Antibody substitutions at the surface of TRM112

The target is a putative eukaryotic multifunctional methyltransferase subunit, TRM112: MRLLTHNFLKCNETQCTGGYPLTIKLDMDSQENIKIIDQDINVEFVKNVLSKVDYDVLYNTAKQFGINLLASYNSDHLEDEEFLNSVHHALFKVHIMEGSLVCPKCNISFPIKDGIPNMLTGNEK

The starting binder is an antibody Fv: VH: EVQLVQSGAEVKKPGASVKVSCKASGYTFTSYRIHWVRQAPGQGLEWIGGIFPLTGVPYYRRKFQGRVTMTADTSTSTVYMELSSLRSEDTAVYYCAREELIGYLWRPSILYWGQGTLVTVSS VL: DVQVTQSPSSLSASVGDRVTITCRSSQSLEKYGGFLPISWYLHKPGKAPQLLIYDVSKRASGVPDRFSGSGSGTDFTLTISSLQPEDFATYYCLQTFLIFLTFGQGTKVEIK

In silico complex, binder last:
């Protein structure tokens, strides 16, 4: 699961009003449960995605995984190669392979297996 | 000024538990991971795990999983590490330490350390 | 998982000597596009560890010029160009991968 995907995921439990952001709990049995997968930057795509993500959630989630982003940014930073590379790294290159997503409102857990979050609830399985 | 102040030395018997506190000040407590590192007599530094206080999510080295619990109290800016089922080899100085974040695409290092807490496990 | 082997385990040296300590990782720096940085620490009994070098080669604030770091791939070095009396300590390398921290075993630098 990329941090881009995490940024858009909400709790879909019927009794929950869309808990957000989901808390990432990494399985700690292997360092391979999180990966960095190299990918060439597309600057225009990064700028487009930046306009759509919840940046505060991205900032805090990146920091959870030891990745420093600017706490806030302005239009000058959209021309800053270092800033755009850091956002690209956090959004696209960091992958959670094994773990879970936990709703902060209702505590339901969604597993992440082989990099894929299973957002199915008990009613939909 | 960033400060990490730990609880005092403890003496425990085998099979007991110990809970060490680490009170942070001088920065935004929720914004930085806190790690725990120990040094047994005549041994090197050993990473135990860490916690991100904003989410309360801990990370444990596999060796310690099942025996360690890390928690954060944002109201007191304090991190706790509890180690259960103590053995004589758990005798060590325990340090809390804050991650330092420098520049973009950051590569973590540890700049700020607590003073250490001696935990002695003896019969 | 990442493992880090440090050598030598100990050494004896005199004030003014050039000292070189090596750190070898089980994982190449290049495996993750250079996101397996090495840092170096000094540790004296009764004191907290002190950061010397971060990001392979960058000196921490207030660290004297006699300390330098280098390396690439799996092999990294800390060099003390002219050993001073205050440099007798145990030295650790640390490799970080995101949230994971791996210390080397340490190198004790003793006075001859």
């Amino acid at each position: 699961m990329r941090l881009l995907t995490h940024n858009f995921l909400k709790c879909n439990e019927t009794q929950c009003t869309g808990g957000y952001p989901l808390t990432i709990k990494l399985d700690m049995d292997s360092q391979e449960n999180i990966k960095i997968i190299d990918q060439d930057i597309n600057v225009e795509f990064v700028k487009n995605v930046l306009s759509k993500v919840d940046y505060d959630v991205l900032y805090n989630t990146a920091k959870q995984f030891g990745i420093n982003l600017l706490a806030s940014y302005n239009s000058d930073h959209l021309e800053d190669e270092e800033f755009l590379n850091s956002v690209h790294h956090a959004l696209f290159k960091v992958h959670i392979m094994e773990g879970s997503l936990v709703c902060p409102k209702c505590n339901i857990s969604f597993p992440i297996k082989d990099g894929i979050p299973n957002m199915l609830t008990g009613n939909e399985k | 000024e960033v400060q990490l102040v730990q609880s005092g030395a403890e003496v425990k018997k085998p099979g007991a538990s110990v809970k060490v506190s680490c009170k942070a000040s001088g920065y935004t407590f929720t914004s930085y991971r806190i790690h725990w590192v120990r040094q047994a007599p005549g041994q090197g530094l050993e990473w135990i795990g860490g916690i991100f206080p904003l989410t309360g999510v801990p990370y444990y080295r596999r060796k310690f999983q099942g025996r360690v619990t890390m928690t954060a109290d944002t109201s007191t800016s304090t991190v706790y590490m509890e180690l259960s089922s103590l053995r004589s080899e758990d005798t060590a100085v325990y340090y809390c330490a804050r991650e330092e974040l420098i520049g973009y695409l950051w590569r973590p290092s540890i700049l700020y350390w607590g003073q250490g807490t001696l935990v002695t496990v003896s019969s | 998982d990442v493992q880090v082997t440090q050598s030598p385990s100990s050494l004896s040296a005199s004030v003014g000597d050039r000292v070189t300590i090596t750190c070898r990782s089980s994982q190449s720096l290049e495996k993750y596009g250079g996101f397996l940085p090495i840092s170096w620490y000094l540790h004296k009994p009764g004191k907290a560890p002190q950061l010397l070098i971060y990001d392979v080669s960058k000196r921490a604030s207030g660290v004297p010029d006699r300390f330098s770091g280098s390396g690439s791939g799996t092999d990294f070095t800390l060099t003390i160009s002219s050993l001073q009396p205050e440099d007798f300590a145990t030295y650790y390398c640390l490799q970080t991968f995101l949230i994971f921290l791996t210390f080397g075993q340490g190198t004790k630098v003793e006075i001859k």

The site on TRM112 includes two strands and their connecting segment (Thr23 to Ile36), a helix and the loop after it (Tyr59 to Asn68), and the helical residues Glu82, Ser86 and His89. Numbering is sequential along each chain and follows no antibody scheme. All structures and outcomes here are computed, not measured. Each mutant is built on the best design so far, called the working design, and compared with it.

1. Is the heavy-chain p.Val57Leu mutant a better binder than the starting design? Prediction: no, a poorer one. In CDR-H2, valine rests against target Lys25, whereas leucine only grazes Thr23, Ile24, Lys25 and Gln64. Light-chain Phe100 also loses target Leu26. The longer side chain seems to fit less snugly beside this strand.

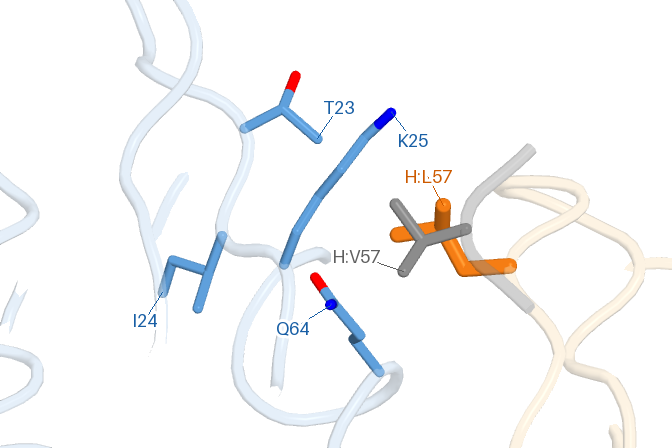
Heavy-chain p.Val57Leu, with the old side chain gray, the new one orange, and target Thr23, Ile24, Lys25 and Gln64 blue. The close-ups each come from a single predicted structure, whose polar contacts are dashed; only those that persist from model to model count as bonds in the text.

2. Does heavy-chain p.Gly103Tyr make this a weaker binder? Prediction: yes, weaker. The CDR-H3 glycine brushes target Asn68, while tyrosine finds no lasting partner. Light-chain Phe97 gains target Gln31, but light-chain Phe100 loses Leu26. The loop may be giving up glycine's flexibility for a ring it cannot use.

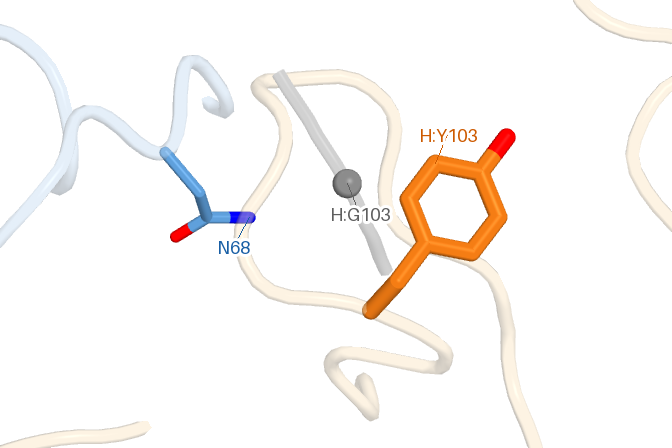
Heavy-chain p.Gly103Tyr beside target Asn68.

3. What is the effect of heavy-chain p.Thr55Asn on binding? Prediction: favourable, with a large improvement. The CDR-H2 threonine only skims target Thr23 and Gln64, but asparagine hydrogen-bonds to Gln64. Its longer reach and amide group probably explain the gain, which comes even though heavy-chain Arg33 loses its bond to the target Lys63 backbone. This becomes the working design.

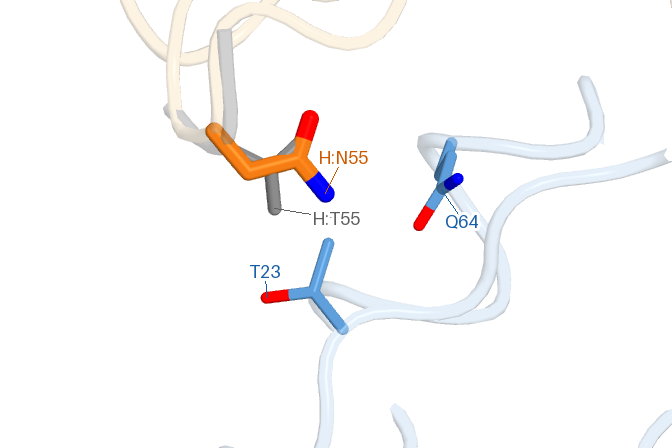
Heavy-chain p.Thr55Asn with target Thr23 and Gln64.

4. If the working design acquires heavy-chain p.Glu99Asn, which way does binding move? Prediction: downward, most likely. The CDR-H3 glutamate lightly touches target Gly66, and asparagine holds no steady contact. Light-chain Phe100 trades target Leu26 for Ser30, and light-chain Phe97 gains Gln31. With so little direct contact at stake, the cost may be indirect.

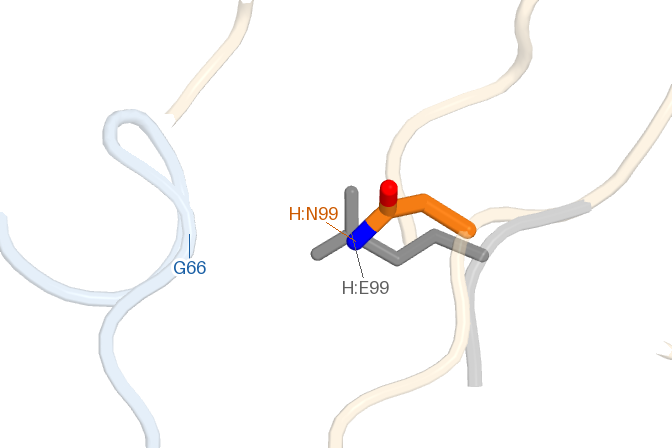
Heavy-chain p.Glu99Asn near target Gly66.

5. Does heavy-chain p.Phe52Gln/p.Tyr59Glu give the target a stronger partner? Prediction: no, a far weaker one. In CDR-H2, Phe52 lies against target Lys63 and Gln64, while Tyr59 contacts target Met28, Gln64 and Phe65 and hydrogen-bonds to Gln64. The mutant cannot be placed reliably on the target. Replacing both rings with polar groups plausibly removes important packing, though neither substitution can be blamed alone.

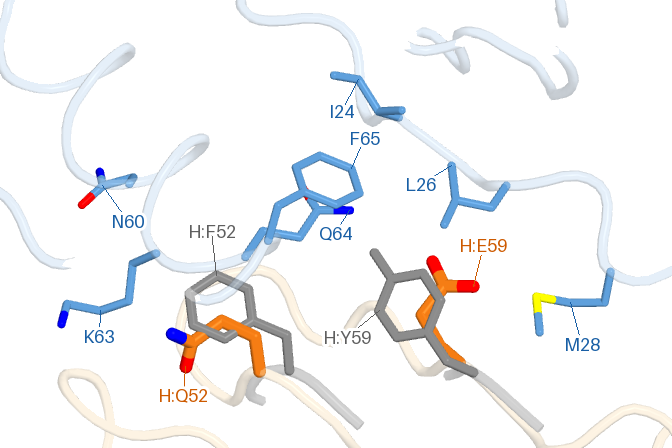
Heavy-chain p.Phe52Gln/p.Tyr59Glu among target residues including Met28, Lys63, Gln64 and Phe65.

6. Is the light-chain p.Ile99Ser mutant a better binder than the working design? Prediction: no, a poorer one. This CDR-L3 position exchanges hydrophobic contact with target Phe65 for a hydrogen bond to the Gln64 backbone. Light-chain Phe97 gains target Gln31, but heavy-chain Tyr59 and Leu105 lose their hydrogen bonds to target Gln64 and Asn68, respectively. The new contacts apparently cannot repay those losses.

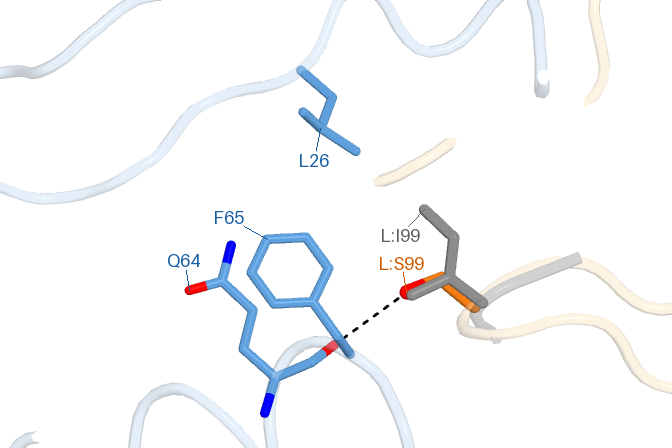
Light-chain p.Ile99Ser with target Leu26, Gln64 and Phe65.

7. Does heavy-chain p.Arg33Asn weaken the binder? Prediction: not weaker; stronger, in fact. In the working design, this CDR-H1 arginine only grazes target Lys63 through Gly66. Asparagine hydrogen-bonds to the backbone of Lys63 and Gln64, and neighbouring heavy-chain Tyr32 settles against Lys63. A compact amide seems to suit the end of this helix better than a long, charged side chain. The substitution is kept.

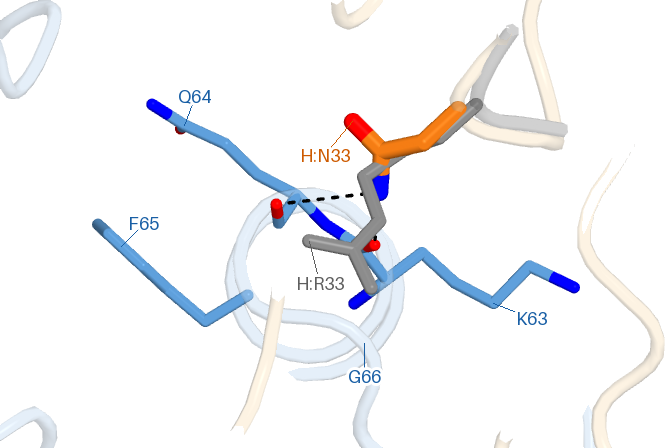
Heavy-chain p.Arg33Asn with target Lys63, Gln64, Phe65 and Gly66.

8. How does heavy-chain p.Tyr104Ile affect binding? Prediction: neutral, with binding about the same. The CDR-H3 tyrosine contacts target Leu70, Glu82 and Phe83 and hydrogen-bonds to Asp80, while isoleucine merely brushes Glu82. Heavy-chain Leu101 also loses its backbone bond to target Asn68. The contacts do not explain why these losses cost so little. Tyrosine stays.

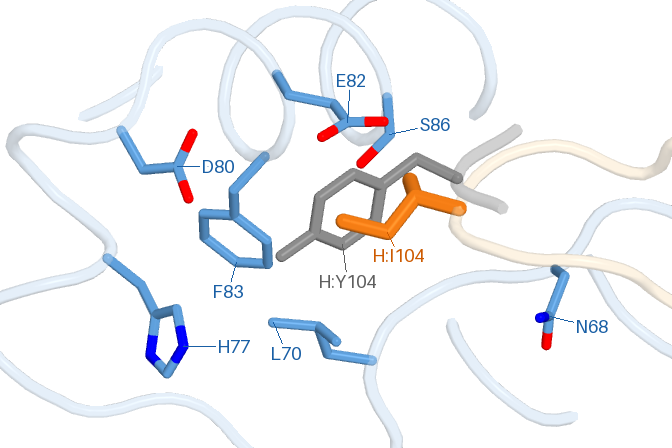
Heavy-chain p.Tyr104Ile with target residues including Leu70, Asp80, Glu82 and Phe83.

9. With light-chain p.Phe97Leu, which direction does binding take? Prediction: most likely downward. The CDR-L3 phenylalanine leans on target Ile34 and Ile36, whereas leucine meets Gln31 instead. Although still hydrophobic, leucine may lack the reach and breadth to cover those isoleucines.

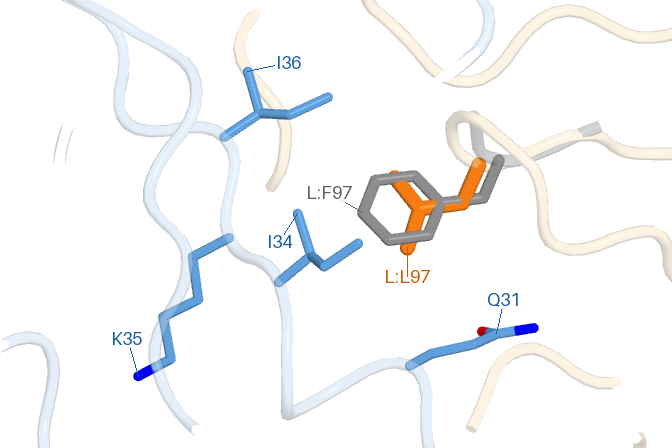
Light-chain p.Phe97Leu with target Gln31, Ile34, Lys35 and Ile36.

10. Does heavy-chain p.Asn55Pro make a stronger partner for the target? Prediction: no, a much weaker one. Asparagine here touches target Thr23 and hydrogen-bonds to Gln64; with proline, the modelled complex is too uncertain to interpret. Proline has no side-chain amide and restricts the backbone, and either could unsettle CDR-H2.

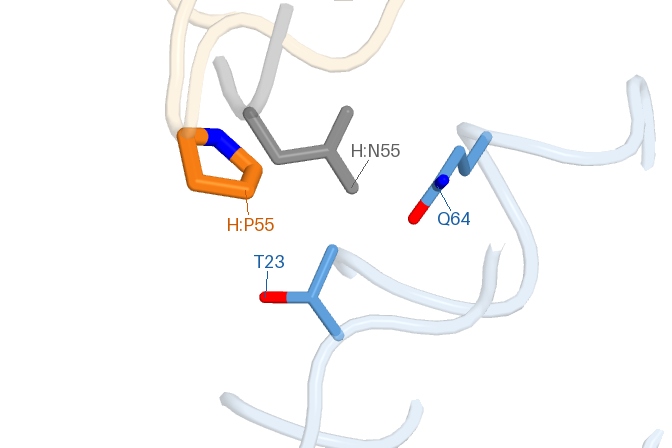
Heavy-chain p.Asn55Pro beside target Thr23 and Gln64.

11. Is the mutant with heavy-chain p.Asn33Gln/light-chain p.Ile99Phe a better binder? Prediction: no, a far poorer one. Glutamine keeps the bonds to the target Lys63 and Gln64 backbone, and phenylalanine adds target Leu26 and Met28 to the existing Phe65 contact. However, heavy-chain Tyr32 loses target Lys63, and light-chain Phe97 loses Ile34. Extra bulk may displace these neighbours, but the two substitutions' effects cannot be separated.

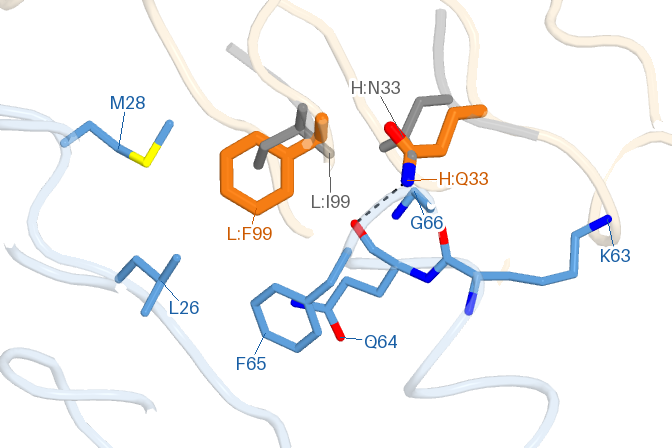
Heavy-chain p.Asn33Gln/light-chain p.Ile99Phe with target Leu26, Met28 and Lys63 through Gly66.

12. Does heavy-chain p.Phe52Leu/light-chain p.Phe100Trp make a weaker binder? Prediction: yes, far weaker. Leucine retains target Lys63 and Gln64. In CDR-L3, tryptophan keeps target Gln31 and Ile34, adds Leu26 and Met28, and hydrogen-bonds to the Met28 backbone. Heavy-chain Arg61 and Arg62 even gain salt bridges to target Asp29 and Asp27, respectively. Meanwhile, heavy-chain Asn33 loses its bond to target Gln64, and heavy-chain Tyr32 and Asn55 lose Lys63 and Thr23. Those losses may outweigh the gains, with neither substitution singled out.

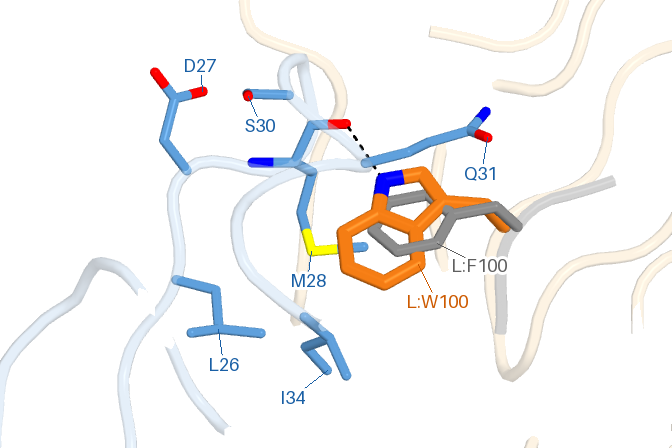
Light-chain p.Phe100Trp with target residues including Leu26, Met28, Gln31 and Ile34.

13. What does heavy-chain p.Phe52Ile do to binding? Prediction: unfavourable, and binding suffers greatly. Phenylalanine lies along target Lys63 and Gln64, while the isoleucine mutant yields no trustworthy arrangement. This single substitution suggests that hydrophobicity is not enough here and that the flat ring matters.

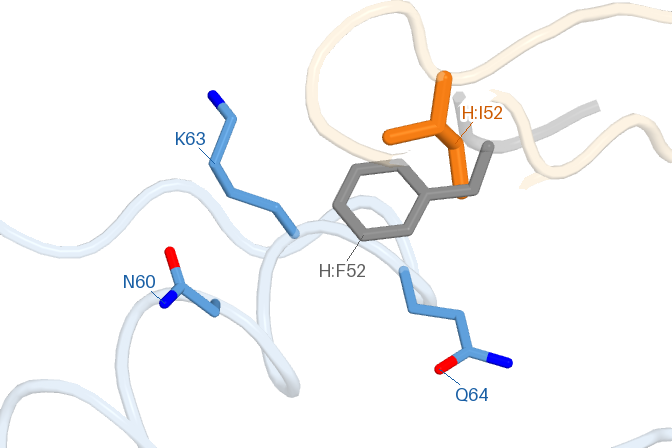
Heavy-chain p.Phe52Ile with target Asn60, Lys63 and Gln64.

14. If the working design takes on heavy-chain p.Leu54Gly/p.Leu101Phe, where does binding go? Prediction: upward, most likely. Glycine in CDR-H2 gives up target Asn60. Phenylalanine in CDR-H3 keeps target Lys63, Gly66 and Asn68 and adds Ile67, though the backbone bonds to Asn68 from heavy-chain positions 101 and 103 disappear. Heavy-chain Leu105 gains target Glu82, while heavy-chain Asn55 and Val57 lose Thr23 and Lys25. Broader coverage of the target loop, a freer CDR-H2, or both could be responsible. Both substitutions are kept.

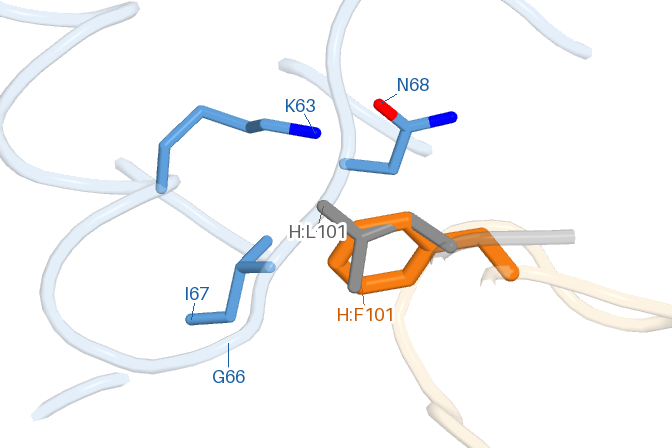
Heavy-chain p.Leu101Phe with target Lys63, Gly66, Ile67 and Asn68.

15. Does heavy-chain p.Asn55Tyr/light-chain p.Phe97Leu give the target a stronger partner? Prediction: no, a weaker one. Tyrosine contacts target Asn60 and Gln64, but hydrogen-bonds to Thr61 instead of Gln64. Leucine surrenders firm contact with target Ile34 and Ile36, only skimming Gln31 and Ile36. Heavy-chain Val57 regains target Lys25, and light-chain Phe100 loses Leu26. Since p.Phe97Leu is already unfavourable alone, tyrosine's contribution is unclear.

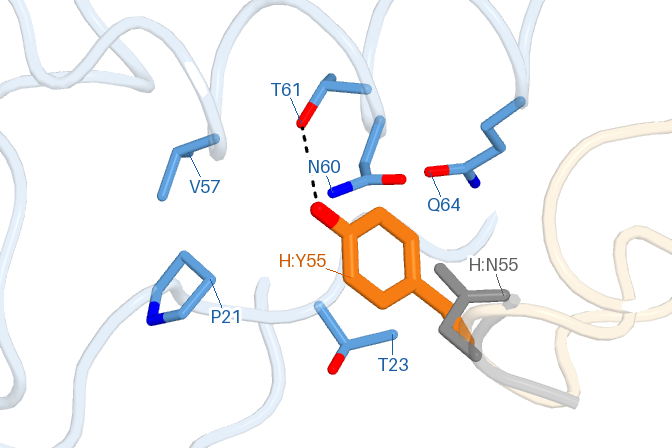
Heavy-chain p.Asn55Tyr with target residues including Asn60, Thr61 and Gln64.

The best design overall is mutant 14, which carries heavy-chain p.Arg33Asn/p.Leu54Gly/p.Thr55Asn/p.Leu101Phe. Its interface is confidently modelled, and it is predicted to bind far better than the starting design.

Its sequence is: VH: EVQLVQSGAEVKKPGASVKVSCKASGYTFTSYNIHWVRQAPGQGLEWIGGIFPGNGVPYYRRKFQGRVTMTADTSTSTVYMELSSLRSEDTAVYYCAREEFIGYLWRPSILYWGQGTLVTVSS VL: DVQVTQSPSSLSASVGDRVTITCRSSQSLEKYGGFLPISWYLHKPGKAPQLLIYDVSKRASGVPDRFSGSGSGTDFTLTISSLQPEDFATYYCLQTFLIFLTFGQGTKVEIK

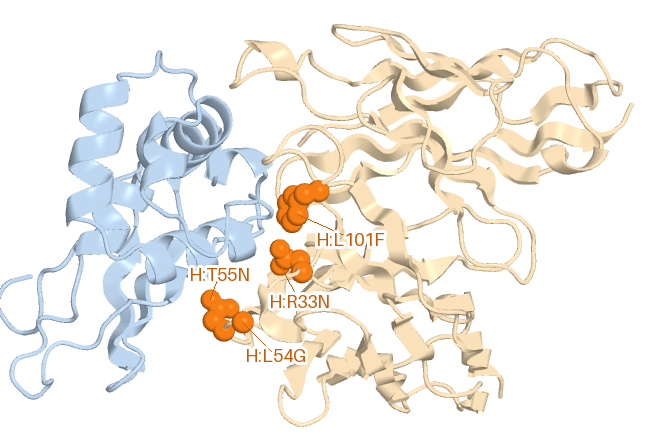
The whole final complex, with the target pale blue, the binder pale orange and the side chains that differ from the start as orange spheres.

For this target, the predictions favour compact amides and an aromatic ring around Lys63 and Gln64. Heavy-chain Asn33 bonds to their backbone, Asn55 bonds to Gln64, and Phe52 lies against both. They also favour heavy-chain Phe101 over the adjoining target loop together with heavy-chain Gly54, a combination tested only as a pair. On the light chain, they favour aromatic Phe97 against target Ile34 and Ile36, and hydrophobic Ile99 against target Phe65.

The predictions argue against removing the ring at heavy-chain 52, and against proline at heavy-chain 55, leucine at 57, asparagine at 99 or tyrosine at 103. Heavy-chain 104 is more forgiving and tolerates isoleucine. Larger side chains at light-chain 99 and 100 deserve caution: both add contacts, yet both appear only in double mutants predicted to bind far worse.